Biochemist: The target is a CRISPR type III-associated protein from Sulfolobaceae, or possibly one domain of it: MKACLFNLKFLTPNGIRIGTKIEGENTIYALKFRDKYVIPSTSWKGMFRRITESVSQSAKYIYGYHDEKESLAGAITISDSLIDAKSVVRPHVTIDRKSKTNLEKSLFSEEIVLTPVVNVKVILRGDDEIFNGWKETLRYLRDLGYFIGQGKSRGIGYIRLDDKESEYAYVSVEEKPKFRSLAEFLGTNE

The starting design is a 65-residue minibinder: QEFEEELQEAALEILASNINGESREEIIEELRRTFKKRLGEAGFSDEEIEELTEDLVERFQELLD

In silico complex, binder last:
Amino acid sequence: MKACLFNLKFLTPNGIRIGTKIEGENTIYALKFRDKYVIPSTSWKGMFRRITESVSQSAKYIYGYHDEKESLAGAITISDSLIDAKSVVRPHVTIDRKSKTNLEKSLFSEEIVLTPVVNVKVILRGDDEIFNGWKETLRYLRDLGYFIGQGKSRGIGYIRLDDKESEYAYVSVEEKPKFRSLAEFLGTNE
Amino acid sequence: QEFEEELQEAALEILASNINGESREEIIEELRRTFKKRLGEAGFSDEEIEELTEDLVERFQELLD
């Protein structure tokens, strides 16, 4: 069994939005903890799971699952990310395509956190299959990127993994752990 | 060795439980207390407990930067 700590750095060129509608409000505000914006671990986990399900059979072992007959705890622990950055509130128009007789427009505003980077910590433990599924997930984020949160129009929430500025370390009592560049973990696609 | 794996699992639980933690010093002290407890339960001498605990803590300190 292996255990690894990952310090992941993501580039966020168009900002992000992590929030939920509050009934009766025309503005979706970004989630805060005290004076900082937050990407909660559950938002990270949802994004990671969706990617892993597309590239690996190990998603249920990495993230866990629960159905009517059984449940399984996941092998991953994910931090929140706290963001000290400015935001803007911008108008957004939604067109409801479900109405067959009328095309409806909804006007609302959303708060966009203007940060060029976000960081998250991950602890993963497991066998080679779990680690391979996680590796393919991180490769997808490095090579293609993905969207996190809500408000994906205009590129908001697009993130890409910076493997050279990210790092990982094996956790061991037998040898002194050392952080290495995540690029060594993922390899080069050349 | 199965005892080394037990120590490693205890350390991982401390790291995972404190993944959002802000205090490097508090995590180090929890590691130290846990290693001393487990070494004492395994029957090591007081001198061995002190020496082995500080070696183990030193190894994990770099993960907390």

Where does it sit?

Structural biologist: Across a patch of target strands and loops, which offers hydrophobic side chains, charged groups and exposed backbone. Every structure and binding outcome here is predicted, not measured. Each trial is compared with the parent, the best design so far.

Biochemist: True or false: E4L with L7Y, both in helix 1, would cost some binding.

Structural biologist: True, predicted binding falls sharply, so the parent stays. Binder Leu4 touches target Val173 and removes a like-charge pairing with Glu174, while binder Tyr7 loses leucine's faint contact with that valine. These small shifts don't explain so large a loss.

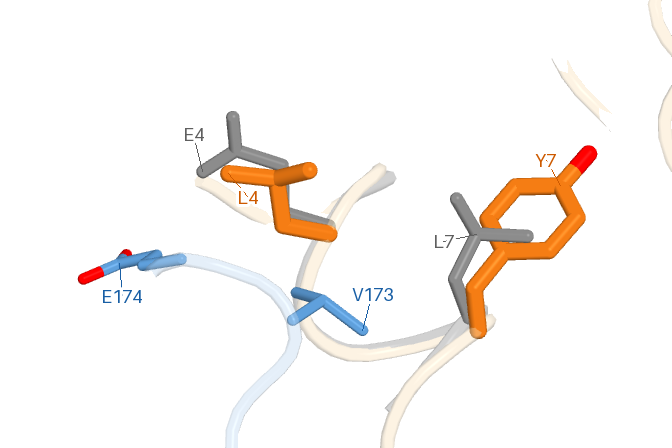
E4L and L7Y, with old side chains gray, new ones orange, and target Val173 and Glu174 blue. Here and below, any dashes link polar atoms that lie close in one sampled model; some don't hold up in repeat predictions, and the text doesn't count them.

Biochemist: Does A16I with L63A tend to improve or spoil binding?

Structural biologist: It tends to spoil it in the model, and both edits are dropped. Binder Ile16 extends alanine's contact with target Thr77 to Ile123 and Arg125. In helix 3, however, Leu63 rests against target Val171, Pro177 and Phe179, whereas alanine only grazes Leu5 and Phe179. Vacating that hydrophobic patch may outweigh the gain.

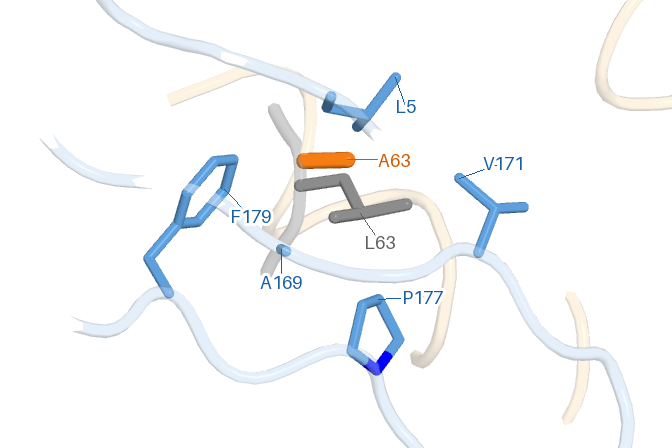
L63A beside target Leu5, Ala169, Val171, Pro177 and Phe179.

Biochemist: Classify binding after E4Q with L63N as increased, decreased or unchanged.

Structural biologist: Greatly decreased, by prediction, so neither is kept. Binder Gln4 lies against target Val173 and Glu174, but binder Asn63 trades leucine's contacts for target Leu5 alone. A polar amide probably suits that greasy patch poorly, though the edits aren't separated.

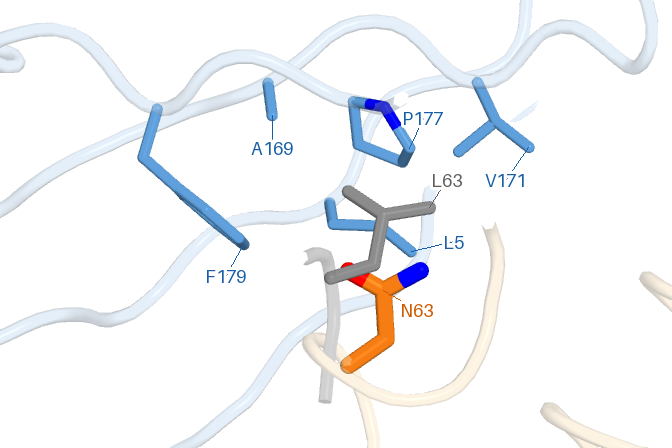
L63N beside target Leu5, Ala169, Val171, Pro177 and Phe179.

Biochemist: True or false: I19V, in the loop after helix 1, would cost binding.

Structural biologist: True, predicted binding drops, and binder Ile19 stays. It spans target Thr77, Ile78, Ser79, Lys121, Val122 and Ile123. Valine, one carbon smaller, reaches only Thr77, Ser79 and Lys121, suggesting that the extra length helps cover both strands.

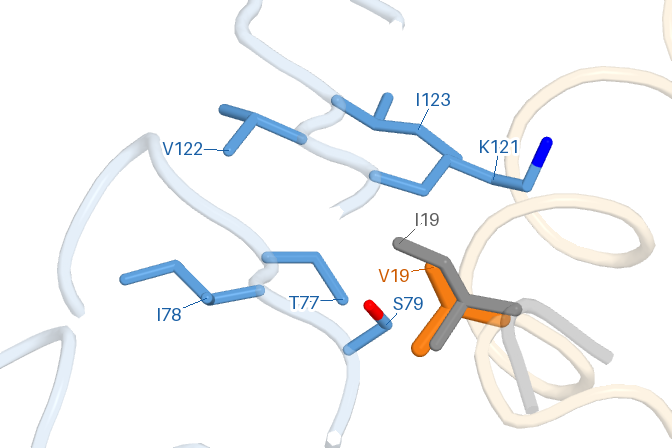
I19V with target Thr77, Ile78, Ser79, Lys121, Val122 and Ile123.

Biochemist: Would E4K with A16E improve or spoil binding?

Structural biologist: It is predicted to improve it, making this the new parent. Binder Lys4 lies against target Glu174, replacing a like charge. Binder Glu16 keeps alanine's contact with target Thr77, adds Ile123 and forms a salt bridge with Arg125. Binder Gln8 also gains a hydrogen bond to the backbone of target Val171. Better charge matching is plausible at both edited positions, so neither takes sole credit.

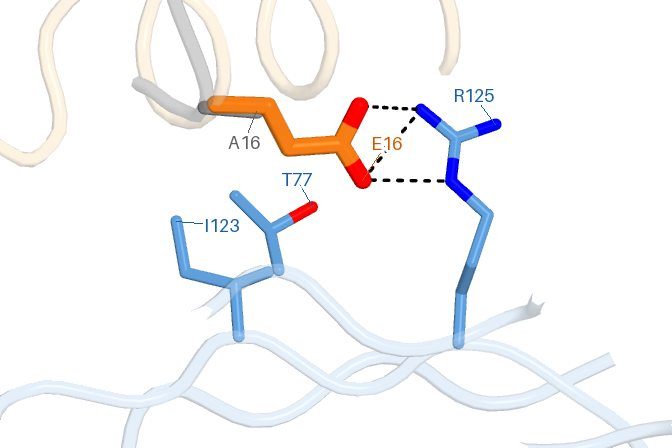
A16E with target Thr77, Ile123 and Arg125.

Biochemist: Is binding increased, decreased or unchanged by E9Q, E16D and R59E together?

Structural biologist: Greatly decreased in the prediction, so the parent stands. There, binder Glu9 and Glu16 both pair with target Arg125, while binder Arg59 hydrogen-bonds to the backbone of target Val173 and touches Lys176. Neutralizing one acid, shortening the other and reversing the arginine's charge could disrupt all this, but the variant can't be placed reliably.

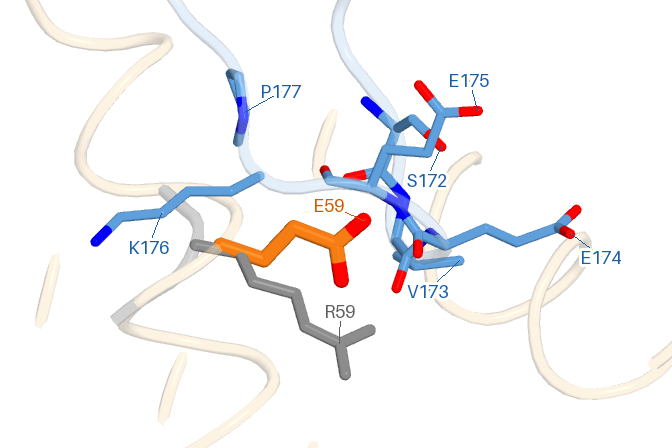
R59E, with the variant laid onto the parent's pose, near target Ser172 through Pro177.

Biochemist: True or false: L56P, in helix 3, would weaken binding.

Structural biologist: True, the computed loss is large, and the edit is discarded. Binder Leu56 sits against target Val173, which proline hardly reaches. Proline also lacks the backbone hydrogen-bond donor a helix uses, so it may unsettle helix 3.

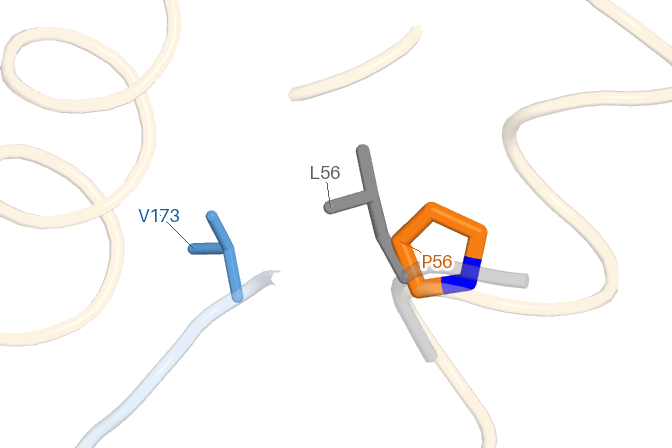
L56P beside target Val173.

Biochemist: Do L7N and L15F, in helix 1, tend to help or harm binding?

Structural biologist: They tend to harm predicted binding, and neither carries forward. Binder Asn7 loses a light touch on target Val173. Binder Phe15 skims target Leu5 and Ile123, where leucine skims Ile123 and Val171. Binder Lys4, Leu12 and Leu56 also lose contacts, so the helices may seat less snugly.

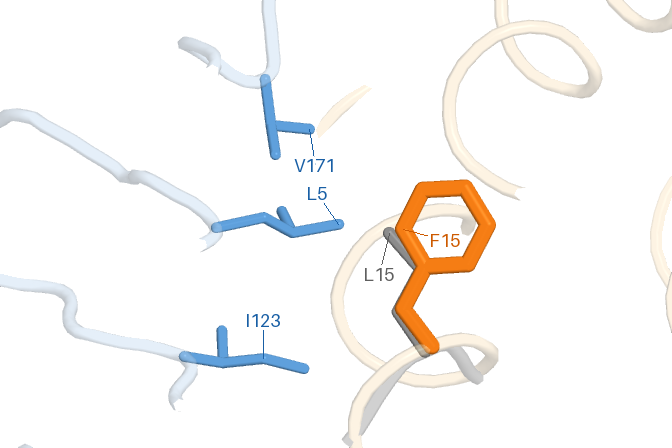
L15F with target Leu5, Ile123 and Val171.

Biochemist: Classify the effect of E16L on binding.

Structural biologist: Greatly decreased in the model, so binder Glu16 stays. No dependable bound arrangement emerges. Leucine can't reproduce the salt bridge to target Arg125, yet the starting alanine docks without it. I infer that both lost charge and awkward nonpolar bulk may matter.

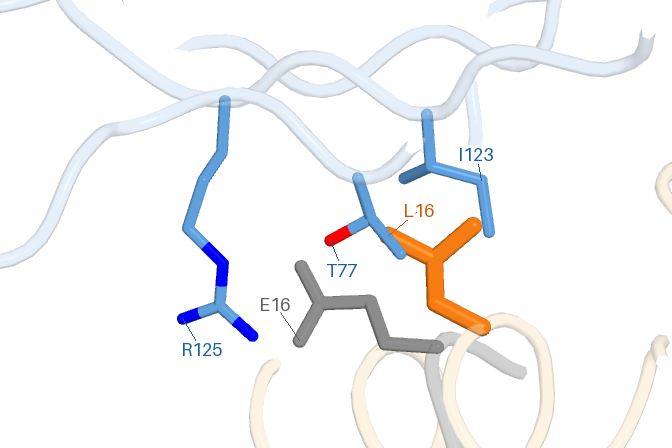
E16L, with the variant laid onto the parent's pose, near target Thr77, Ile123 and Arg125.

Biochemist: True or false: L7F, E16D and R59L together would cost binding.

Structural biologist: True, much of the predicted binding is lost, and the parent remains. The variant's placement is uncertain, so its contacts are unknown. Binder Asp16 may fall short of target Arg125, binder Leu59 lacks arginine's hydrogen-bonding side chain, and binder Phe7 adds bulk near target Val173. Any could contribute.

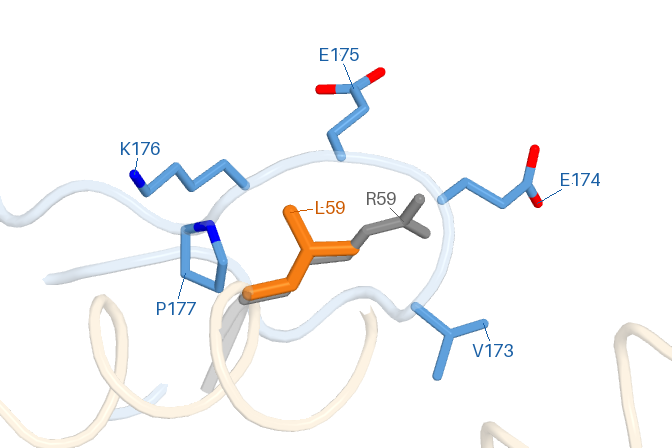
R59L, with the variant laid onto the parent's pose, near target Val173 through Pro177.

Biochemist: Would R59Y, L63F and D65N together improve or spoil binding?

Structural biologist: They are expected to improve it, and all three enter the parent. Binder Tyr59 gives up arginine's hydrogen bond but lies along target Val173, Glu175, Lys176 and Pro177. Binder Phe63 keeps leucine's contacts, adds target Leu5 and hydrogen-bonds through its backbone to target Lys121. At the binder's tip, Asn65 brushes that lysine, where aspartate has no steady partner. Binder Glu58 also gains a salt bridge with target Lys176. The aromatic rings may cover this surface more fully.

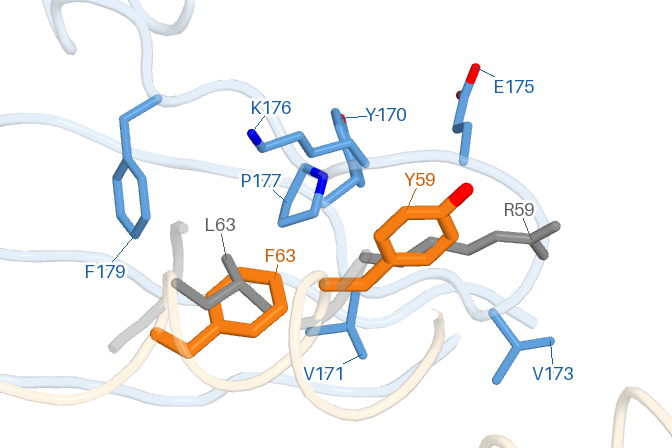
L63F and R59Y with target Tyr170, Val171, Val173, Glu175, Lys176, Pro177 and Phe179.

Biochemist: Does I19V with F63L leave binding increased, decreased or unchanged?

Structural biologist: Decreased, as computed, so both are set aside. Binder Val19 loses target Ile123, and binder Leu63 loses target Leu5 and the bond to Lys121. Both smaller side chains seem to fill their sites less well.

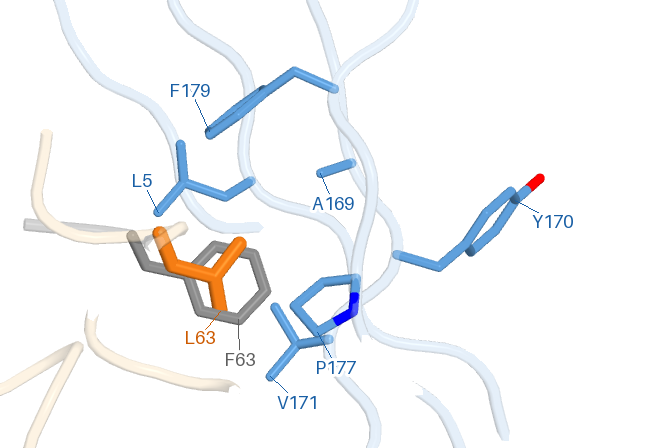
F63L with target Leu5, Ala169, Tyr170, Val171, Pro177 and Phe179.

Biochemist: True or false: E13Q, in helix 1, would cost binding.

Structural biologist: False; it gains predicted binding and becomes the parent. Binder residue 13 only grazes target Arg125 either way, so its own contacts don't explain the gain. Elsewhere, binder Lys4 forms a salt bridge with target Glu174, while binder Gln8 loses some packing against target Val171. The effect may be indirect.

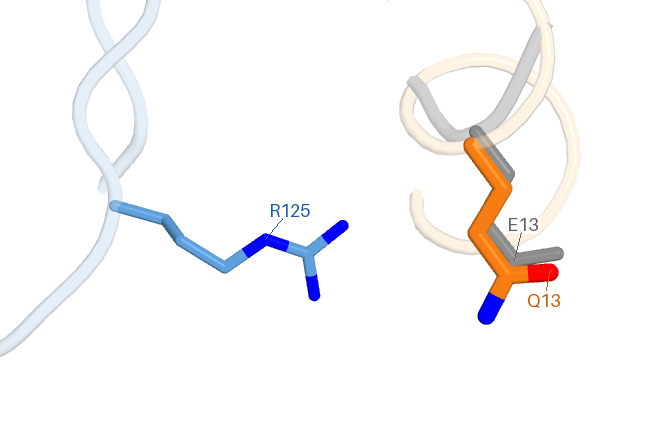
E13Q beside target Arg125.

Biochemist: Do L7A, Q8F and N20L together tend to improve or spoil binding?

Structural biologist: They spoil it badly in the prediction, and none is kept. The variant has no trustworthy docking position. In the parent, binder Leu7 touches target Val173, binder Gln8 hydrogen-bonds to the backbone of target Val171 and Val173, and binder Asn20 bonds to target Asp80's backbone and side chain. Hydrocarbon side chains can't make those bonds, a likely cause, though none is isolated.

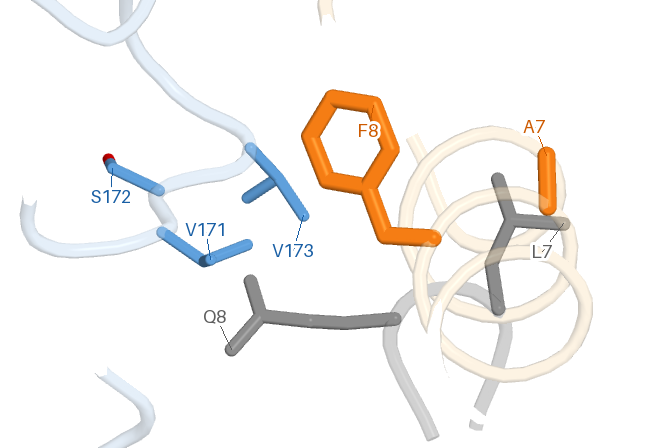
Q8F and L7A with target Val171, Ser172 and Val173.

Biochemist: Classify the effect of F63L alone.

Structural biologist: Predicted binding is decreased, so binder Phe63 stays. Leucine still meets target Leu5, Val171, Pro177 and Phe179, but the backbone bond to Lys121 disappears. So do the salt bridges from binder Lys4 and Glu22 to target Glu174 and Arg34, respectively. The ring itself therefore seems to contribute, perhaps by setting how the whole binder sits.

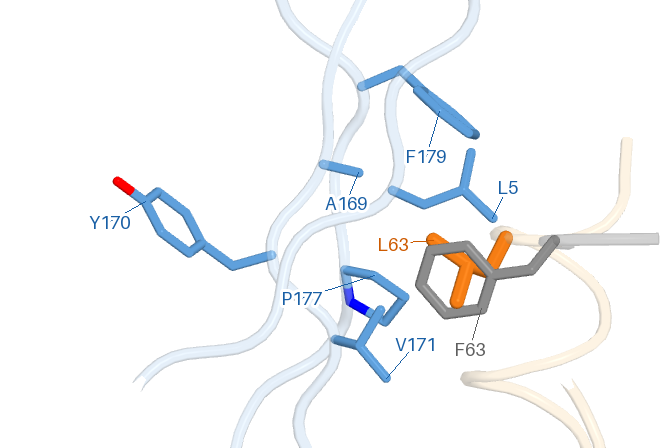
F63L among target Leu5, Ala169, Tyr170, Val171, Pro177 and Phe179.

Biochemist: Which design is best overall?

Structural biologist: The one carrying E4K, E13Q, A16E, R59Y, L63F and D65N. It is predicted to bind far better than the start, with a confidently modelled interface: QEFKEELQEAALQILESNINGESREEIIEELRRTFKKRLGEAGFSDEEIEELTEDLVEYFQEFLN

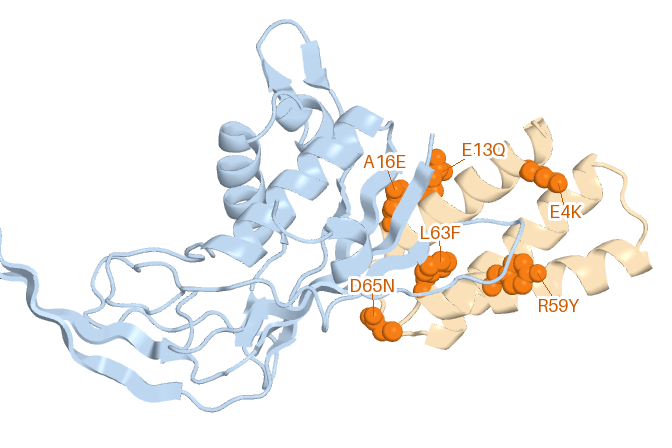
The final complex, with the target pale blue, the binder pale orange and side chains that differ from the start as orange spheres.

Biochemist: What does this target want from a binder?

Structural biologist: The predictions favor substantial hydrophobic anchors: binder Ile19 across the target strands bearing Thr77 and Ile123, binder Leu56 against target Val173, and binder Phe63 among target Leu5, Val171, Pro177 and Phe179. Binder Leu12 and Phe60 add packing, though no trial varies them.

Around these, they favor matched charges, especially binder Glu16, alongside Glu9, at target Arg125. The preferred binder also has Lys4 facing target Glu174, Tyr59 along the same target loop, and the amides Gln8 and Asn20 bonding to target backbone. Evidence for those four and Glu9 comes only from combined edits. Neutral glutamine is favored over glutamate at binder position 13, for unclear reasons.

In the binder, the predictions argue against shrinking residues 19 or 63, putting leucine at 16 or proline at 56, and, less certainly, shortening Glu16 or making those two amides hydrophobic.